# Minibinder mutations against a Caulobacteraceae methyltransferase domain protein

The target was a methyltransferase domain protein from Caulobacteraceae.

Target sequence: MRALQDIQGLKFPDDYVIRHFYKTGLHNRKGHVLEVGCAAGNNLMLYADYGWQVTGVDILPEALAQARHNLGPDATLIEASADDGLPAGITQPVDVVLLPNVLCYLRDEGVAALAKAVCAHAAPGASLFVRTRLIDDYRYSKGEPAGPDSFILDTVETGEAGLFHRFYSRDALVDLITGAFGVVNPSIFHIRFDNHQAGQLIANNSDLVIWGEMAS

Starting binder sequence: MDVEIVVVVSDDVELLSLEVEVKEEDDKVKIKAKAKFKNLESGEVYEREAEIEVEKSEGVRYIYIFIDDGELDVVVFSENGRVVGFVSAS

The predicted pose of the binder on its target:
Amino acid sequence: MRALQDIQGLKFPDDYVIRHFYKTGLHNRKGHVLEVGCAAGNNLMLYADYGWQVTGVDILPEALAQARHNLGPDATLIEASADDGLPAGITQPVDVVLLPNVLCYLRDEGVAALAKAVCAHAAPGASLFVRTRLIDDYRYSKGEPAGPDSFILDTVETGEAGLFHRFYSRDALVDLITGAFGVVNPSIFHIRFDNHQAGQLIANNSDLVIWGEMAS
Amino acid sequence: MDVEIVVVVSDDVELLSLEVEVKEEDDKVKIKAKAKFKNLESGEVYEREAEIEVEKSEGVRYIYIFIDDGELDVVVFSENGRVVGFVSAS
């Protein structure tokens, strides 16, 4: 039994990842989950606790070291950029794909490559989860323009200064998910929230969560 | 028992009332949440009630209550950060 203080990085799964897991019945099944941008594996820990095969991809080797610590030896953890699709070494088929807070770091070409790779790895009826930032998020336009709805952020308070960000309108994101990713009848949640970080109120955060089954 | 309750309300919803009961009965912990809430755009008012029982041995420590447009979800965490219960009312 792990103690909470022994978990490295974020300690709890994303609240909408939890809701997706239960509302779509994944807690009653077994399968293979892939997370792109898995960080220290907080979302994958939920799946591993329920006996799922877990695979995480992240560009940061220090995050994957934390994920290895948290998930143990049975997890598949691969250092790779998602800009070029998916790396080798991912067992097919994949029954669940988690893309929380990752699409915003990819240019349109990278998103297209990722969508093709995800579709090629997915089992028939695989479940997709996406969470990303909308154009009404407070970070929008805070930095140098870098293409449509895209900026090199200057927001030091979130640790994102110098990073490419692509923001989505609701319609653009829904079109991407139902089109390139092939999701049918998605569930959609708009989340607006204020955040407290280091004693500061950071207002007007805006995310969209989309999940659903990919067409076979 | 030492339980922390966290309530998360969507910004398009006004929470009008919330009652949460946490009771130990025999070898179970019974959690009941009853909420009344209003969609701020449509003006529609919802009443939702969710109930879940968890084995006392799981060590219930945190209860998250989510209130969205028309939905009331309850997530139950153990002291070790494991999710040990979930129920949705919609």

All structures and outcomes here were computed from predictions of the binding interface, and none was measured.

## Phenylalanine 77 to methionine and phenylalanine 86 to tyrosine

The first candidate changed the binder's phenylalanine 77 to methionine and phenylalanine 86 to tyrosine, and predicted affinity stayed about level. Phe77 had rested against the target's Phe12 and Ile18, whereas methionine reached only Phe12. Tyr86 kept the contact with target Tyr22 but gave up Arg19. Elsewhere, binder Asp11 and Asp68 picked up contacts with target His190 and Phe189, respectively, perhaps offsetting those losses. Neither mutation was kept.

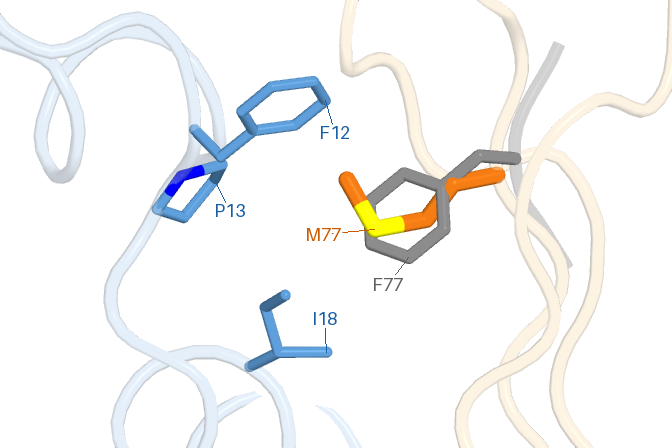
Phenylalanine 77 to methionine near target Phe12, Pro13 and Ile18, with the old side chain gray, the new one orange and target residues blue. These views use one predicted model apiece and draw its polar contacts as dashes; the text goes by what most predictions agree on, which may be fewer bonds.

## Phenylalanine 77 to aspartate

Mutating phenylalanine 77 to aspartate was predicted to impair binding. The candidate could not be placed reliably on the target, so its contacts were unknown. The original ring had covered the target's Phe12 and Ile18, and a short, charged side chain was probably a poor match for that greasy surface.

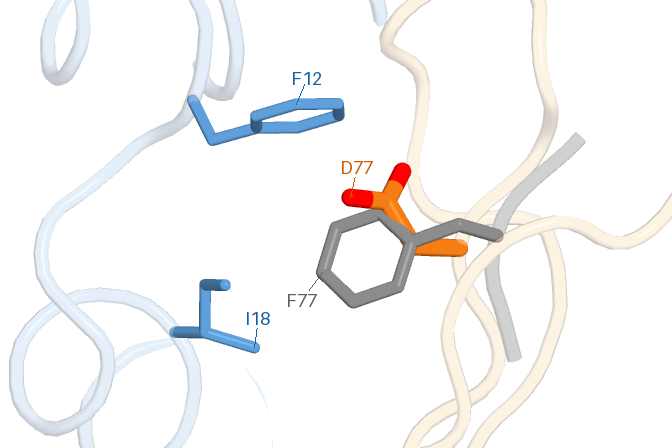
Phenylalanine 77 to aspartate, with target Phe12 and Ile18.

## Phenylalanine 66 to serine

Changing phenylalanine 66 to serine lowered predicted affinity. Phe66 had lain against the target's Asp15 and Arg19, and the mutant gave no dependable binding geometry. Even charged residues offer carbon atoms for a ring to rest on, and serine was likely too small to cover this stretch of helix.

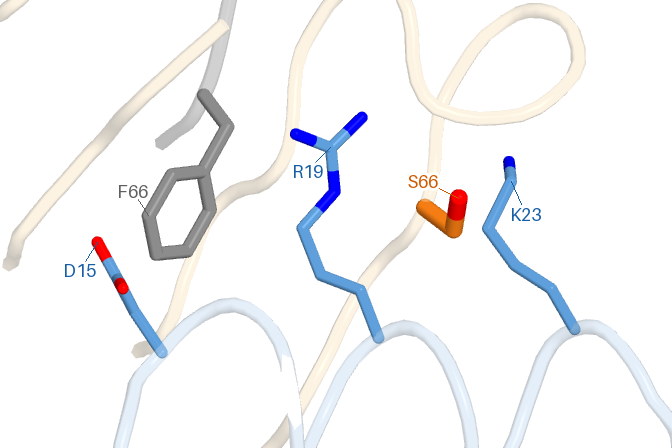
Phenylalanine 66 to serine, overlaid on the parent's pose beside target Asp15, Arg19 and Lys23.

## Phenylalanine 86 to valine

The candidate with phenylalanine 86 changed to valine came out behind in the prediction. The ring had contacted target Arg19 and Tyr22, while the valine's placement was uncertain. Since tyrosine had been tolerated here, the position seemed to need the reach and flat face of an aromatic side chain. The starting design remained the parent sequence.

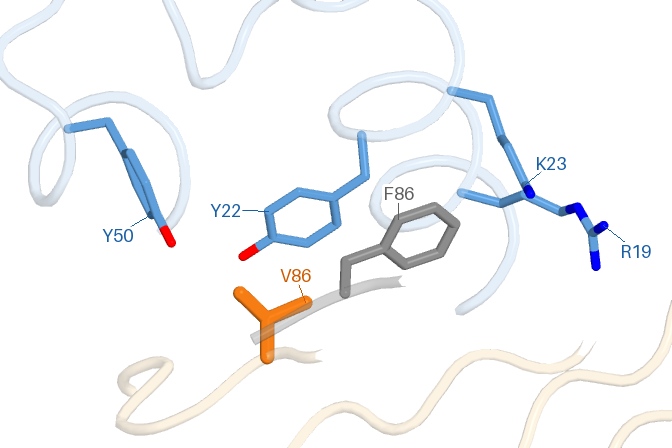
Phenylalanine 86 to valine, with target Arg19, Tyr22, Lys23 and Tyr50.

## Valine 83 to proline

Mutating valine 83 to proline, in a binder loop, was predicted to improve binding greatly. Valine had touched the target's Ile18, Tyr22 and Leu46, with its backbone hydrogen-bonded to Tyr50. Proline instead sat against target Leu46, Asp49 and Tyr50, and the binder shifted position.

In the new arrangement, binder Val8 met target Asp15 and Tyr16, and binder Asp11 traded its salt bridge with target Arg192 for a hydrogen bond to the backbone of His190. Binder Phe77 and Ser88 lost their respective contacts with target Phe12 and Lys23. Proline restricts the backbone, so it may have held the loop in a shape that seated the whole binder better. This candidate became the parent sequence.

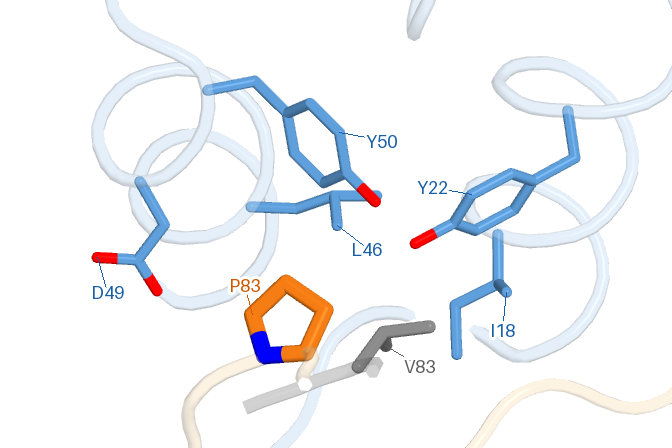
Valine 83 to proline, with target Ile18, Tyr22, Leu46, Asp49 and Tyr50.

## Glycine 81 to arginine

Changing glycine 81 to arginine was expected to reduce affinity. The glycine backbone had formed a hydrogen bond to target Arg2, whereas the arginine lay against target Lys11 and Phe12. Neighboring Asn80 also lost its backbone bond to Arg2, and new contacts from binder Tyr64 and Phe77 to target Phe12 did not compensate. Glycine can adopt backbone angles that strain other residues, which this loop may have needed.

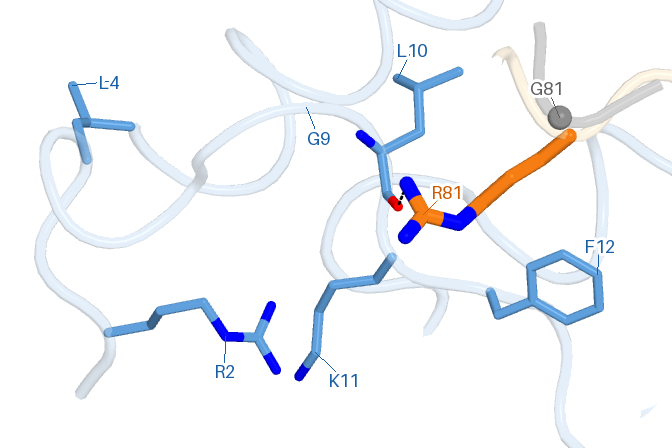
Glycine 81 to arginine, with target residues including Arg2, Lys11 and Phe12.

## Aspartate 68 to proline and arginine 82 to valine

With aspartate 68 changed to proline and arginine 82 to valine, predicted affinity was far lower. Asp68 had formed salt bridges with the target's Arg19 and Lys23, but proline only grazed Tyr16 and Arg19. Arg82 had been close to the similarly charged target Arg2, and its replacement rested on target Asp49. Binder Asp11 also lost its hydrogen bond to target His190.

Removing salt bridges while putting proline in a strand was a plausible cause, although the paired mutations could not be judged separately. Both were dropped.

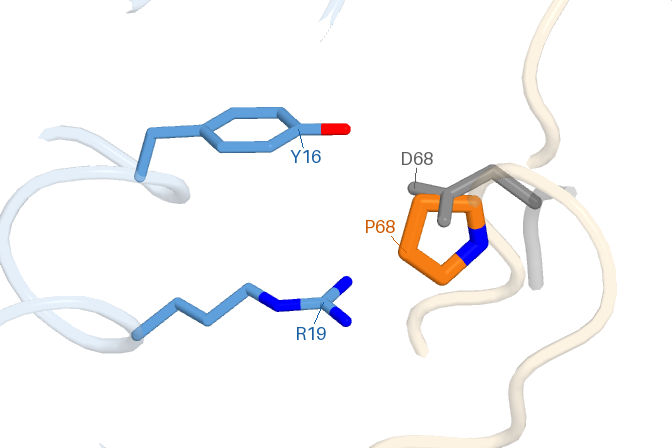
Aspartate 68 to proline near target Tyr16 and Arg19, with the parent overlaid on the new pose.

## Asparagine 80 to tryptophan

Mutating asparagine 80 to tryptophan put the candidate far behind in the prediction. Asn80 had touched target Arg2 and hydrogen-bonded to it through the binder backbone. Tryptophan spread across target Met1, Arg2 and Ala3, but that bond disappeared, as did those from binder Gly81 to target Arg2 and from binder Asp11 to target His190. The wider contact apparently could not make up for disturbed hydrogen bonding.

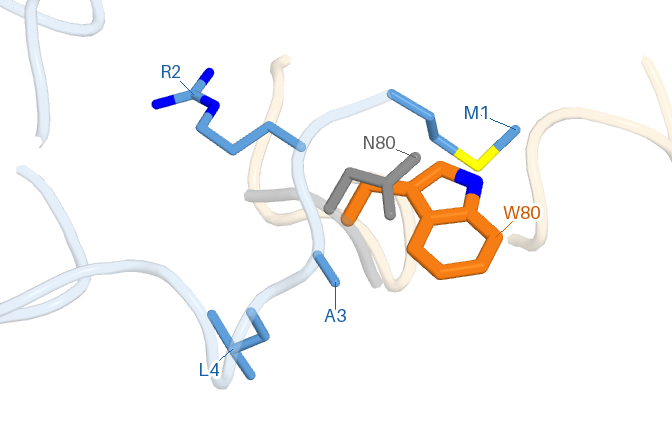
Asparagine 80 to tryptophan, with target Met1, Arg2, Ala3 and Leu4.

## Valine 9 to tyrosine and tyrosine 62 to tryptophan

Changing valine 9 to tyrosine together with tyrosine 62 to tryptophan was expected to enhance affinity. Little changed locally: loop position 9 still only brushed target Tyr16, and strand position 62 still lay against target Leu4 and Phe12.

The new contacts appeared next to position 9. The backbone of binder Ser10 bonded to target Tyr16, while binder Asp11 regained its salt bridge with target Arg192 and now bonded to His190 backbone to backbone. Better placement of this loop may have explained the gain, though neither mutation could be credited alone. Both entered the parent sequence.

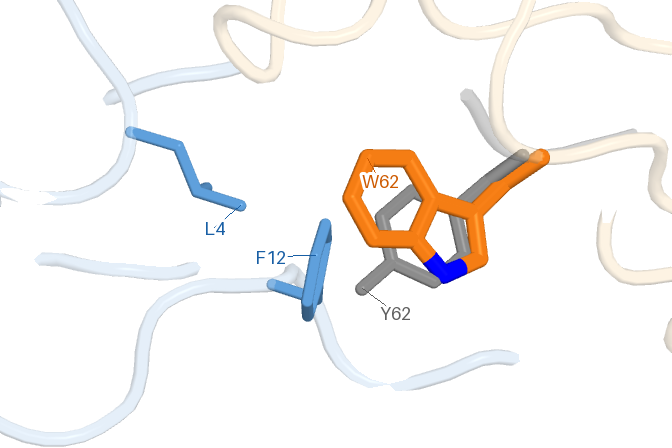
Tyrosine 62 to tryptophan, with target Leu4 and Phe12.

## Aspartate 69 to leucine

Predicted affinity fell when aspartate 69 was mutated to leucine. The loop aspartate had leaned on target Lys23 and formed a salt bridge with it, whereas leucine found no lasting contact. An acid seemed better suited to this positively charged region than a hydrocarbon side chain.

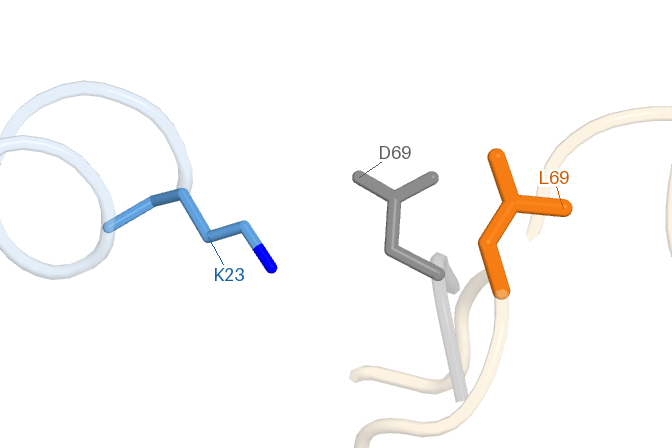
Aspartate 69 to leucine, with target Lys23.

## Arginine 82 to methionine

Changing arginine 82 to methionine was predicted to impair binding. In this parent, Arg82 lay against target Arg2 despite their shared charge and formed a salt bridge with target Asp49. Methionine hardly reached either. Binder Val75, Asn80 and Pro83 also lost their respective contacts with target Ile18, Arg2 and Leu46. The arginine's favorable interactions probably outweighed the nearby repulsion, and it stayed.

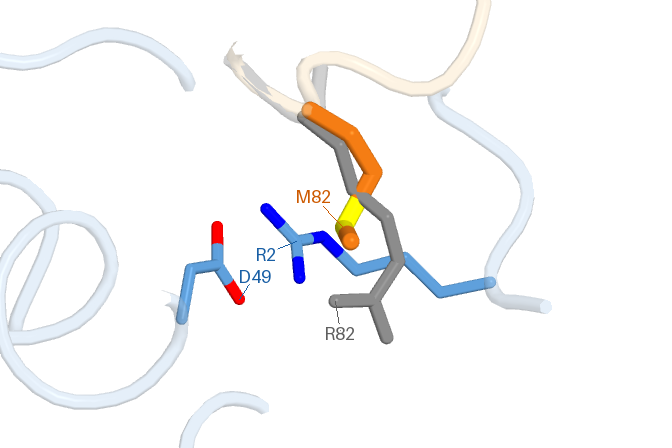
Arginine 82 to methionine, with target Arg2 and Asp49.

## Phenylalanine 86 to tyrosine

Tried on its own, phenylalanine 86 to tyrosine left predicted affinity essentially unchanged. Either ring rested against the target's Tyr22 and His27, suggesting that the aromatic surface mattered and the hydroxyl added little. The parent sequence kept phenylalanine.

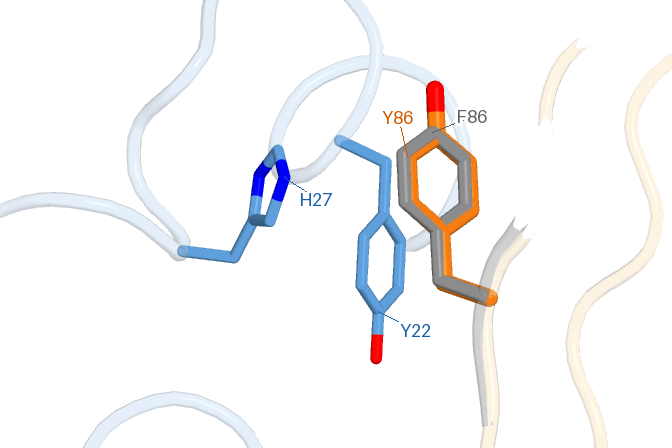
Phenylalanine 86 to tyrosine, with target Tyr22 and His27.

## Lysine 38 to arginine

The candidate with lysine 38 mutated to arginine came out about even in the prediction. Neither side chain made a persistent target contact from this strand, and the charge was conserved, which likely explained the lack of effect. The mutation was not carried forward.

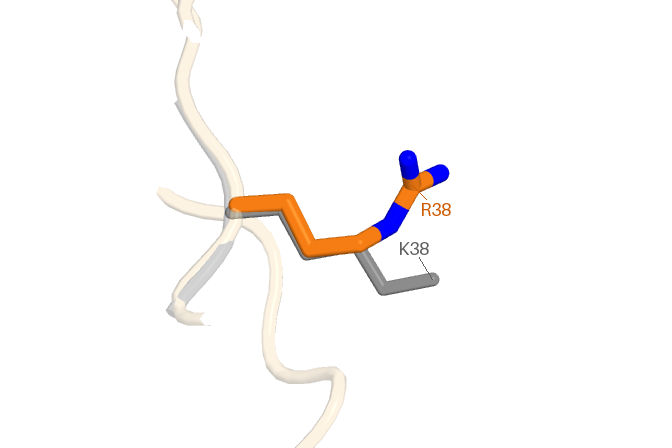
Lysine 38 to arginine, with no target residue near enough to be shown.

## Tyrosine 9 to asparagine

Mutating tyrosine 9 to asparagine was expected to reduce affinity. Both residues only skimmed target Tyr16, so their direct contacts did not explain the result. Binder Asp68 lost its salt bridge with target Lys23, hinting at an indirect effect on how the binder sat. Tyr9 was retained.

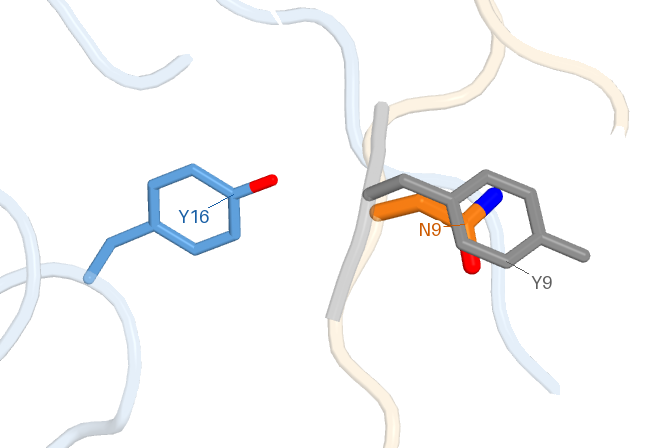
Tyrosine 9 to asparagine, with target Tyr16.

## Asparagine 80 to valine

Changing asparagine 80 to valine gave lower predicted affinity. The backbone hydrogen bond to target Arg2 vanished, and valine made no consistent contact in its place. Tryptophan had lost the same bond, so asparagine, which readily adopts turn conformations, may have supported the loop shape that the bond required.

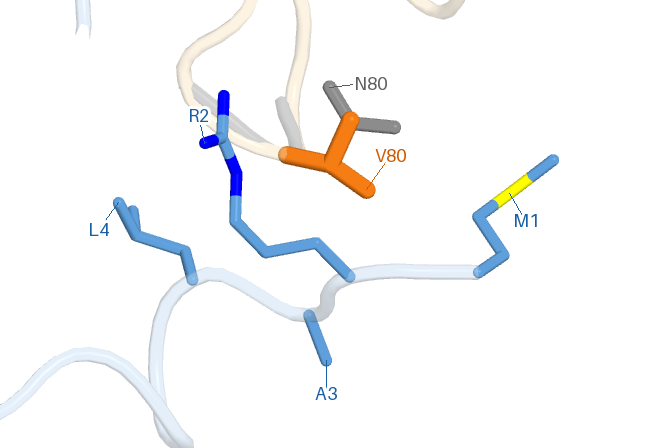
Asparagine 80 to valine, with target Met1, Arg2, Ala3 and Leu4.

## Tryptophan 62 to valine

With tryptophan 62 mutated to valine, the candidate came out ahead in the prediction. Tryptophan had contacted target Leu4 and Phe12, while valine kept only Phe12. Binder Arg61 took over the contact with Leu4, and binder Tyr64 and Phe77 gained contacts with target Asp15 and Pro13, respectively. Meanwhile, binder Asp68 left target Phe189, and binder Asp69 lost its salt bridge with target Lys23.

Valine suits a strand, and its smaller size may have let its neighbors approach the target. The mutation was kept.

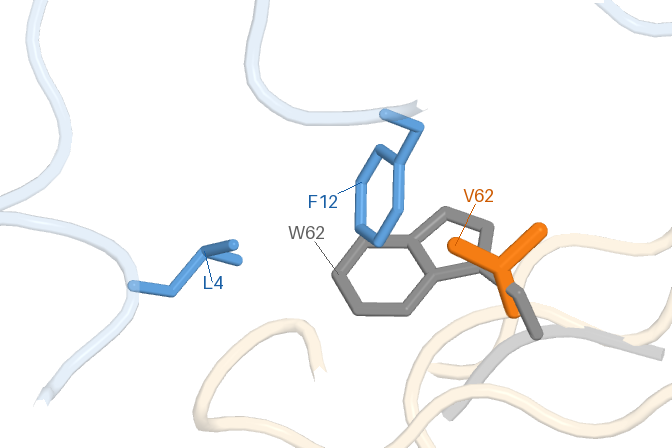
Tryptophan 62 to valine, with target Leu4 and Phe12.

## The resulting design and what the predictions favored

The best design overall carried valine 9 to tyrosine, tyrosine 62 to valine and valine 83 to proline. Its predicted affinity was far higher than that of the start, and its interface was modelled with confidence.

Final binder sequence: MDVEIVVVYSDDVELLSLEVEVKEEDDKVKIKAKAKFKNLESGEVYEREAEIEVEKSEGVRVIYIFIDDGELDVVVFSENGRPVGFVSAS

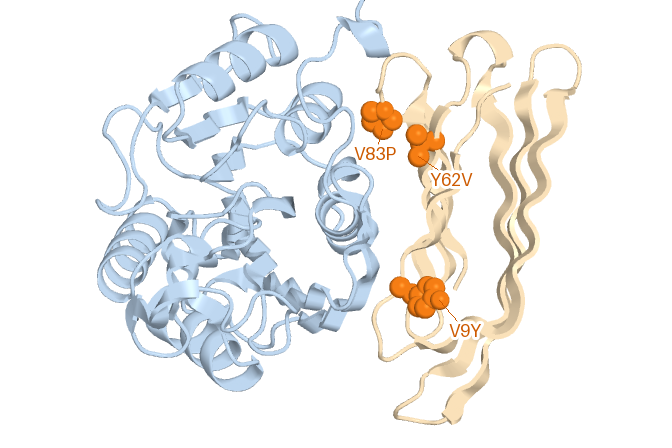
The final complex, with the target pale blue, the binder pale orange and side chains that differ from the start as orange spheres.

The predictions favored large nonpolar side chains along the target's surface from Phe12 to His27. Binder Phe66, Phe77 and Phe86 supplied these, alongside Tyr64 and Val75. Tyrosine was tolerated at 86, as was methionine at 77 when paired with it. At binder position 62, compact valine was preferred to tryptophan.

Around that surface, the favored design matched the target's charges. Binder Asp68, Glu71 and Asp73 faced the basic patch formed by target Arg19 and Lys23, binder Asp11 paired with target Arg192, and binder Arg82 paired with target Asp49. Loop shape also appeared to matter: the predictions preferred binder Asn80 and Gly81, whose backbones bonded to target Arg2, and especially Pro83 against target Leu46, Asp49 and Tyr50.

The predictions argued against serine at binder position 66, aspartate at 77, valine at 86 and asparagine at 9. They also disfavored replacing Asn80 or Gly81, swapping the charges at 69 or 82 for nonpolar side chains, and combining proline at 68 with valine at 82. Added bulk in the loop facing target Arg2 did not pay when it came at the cost of backbone hydrogen bonds.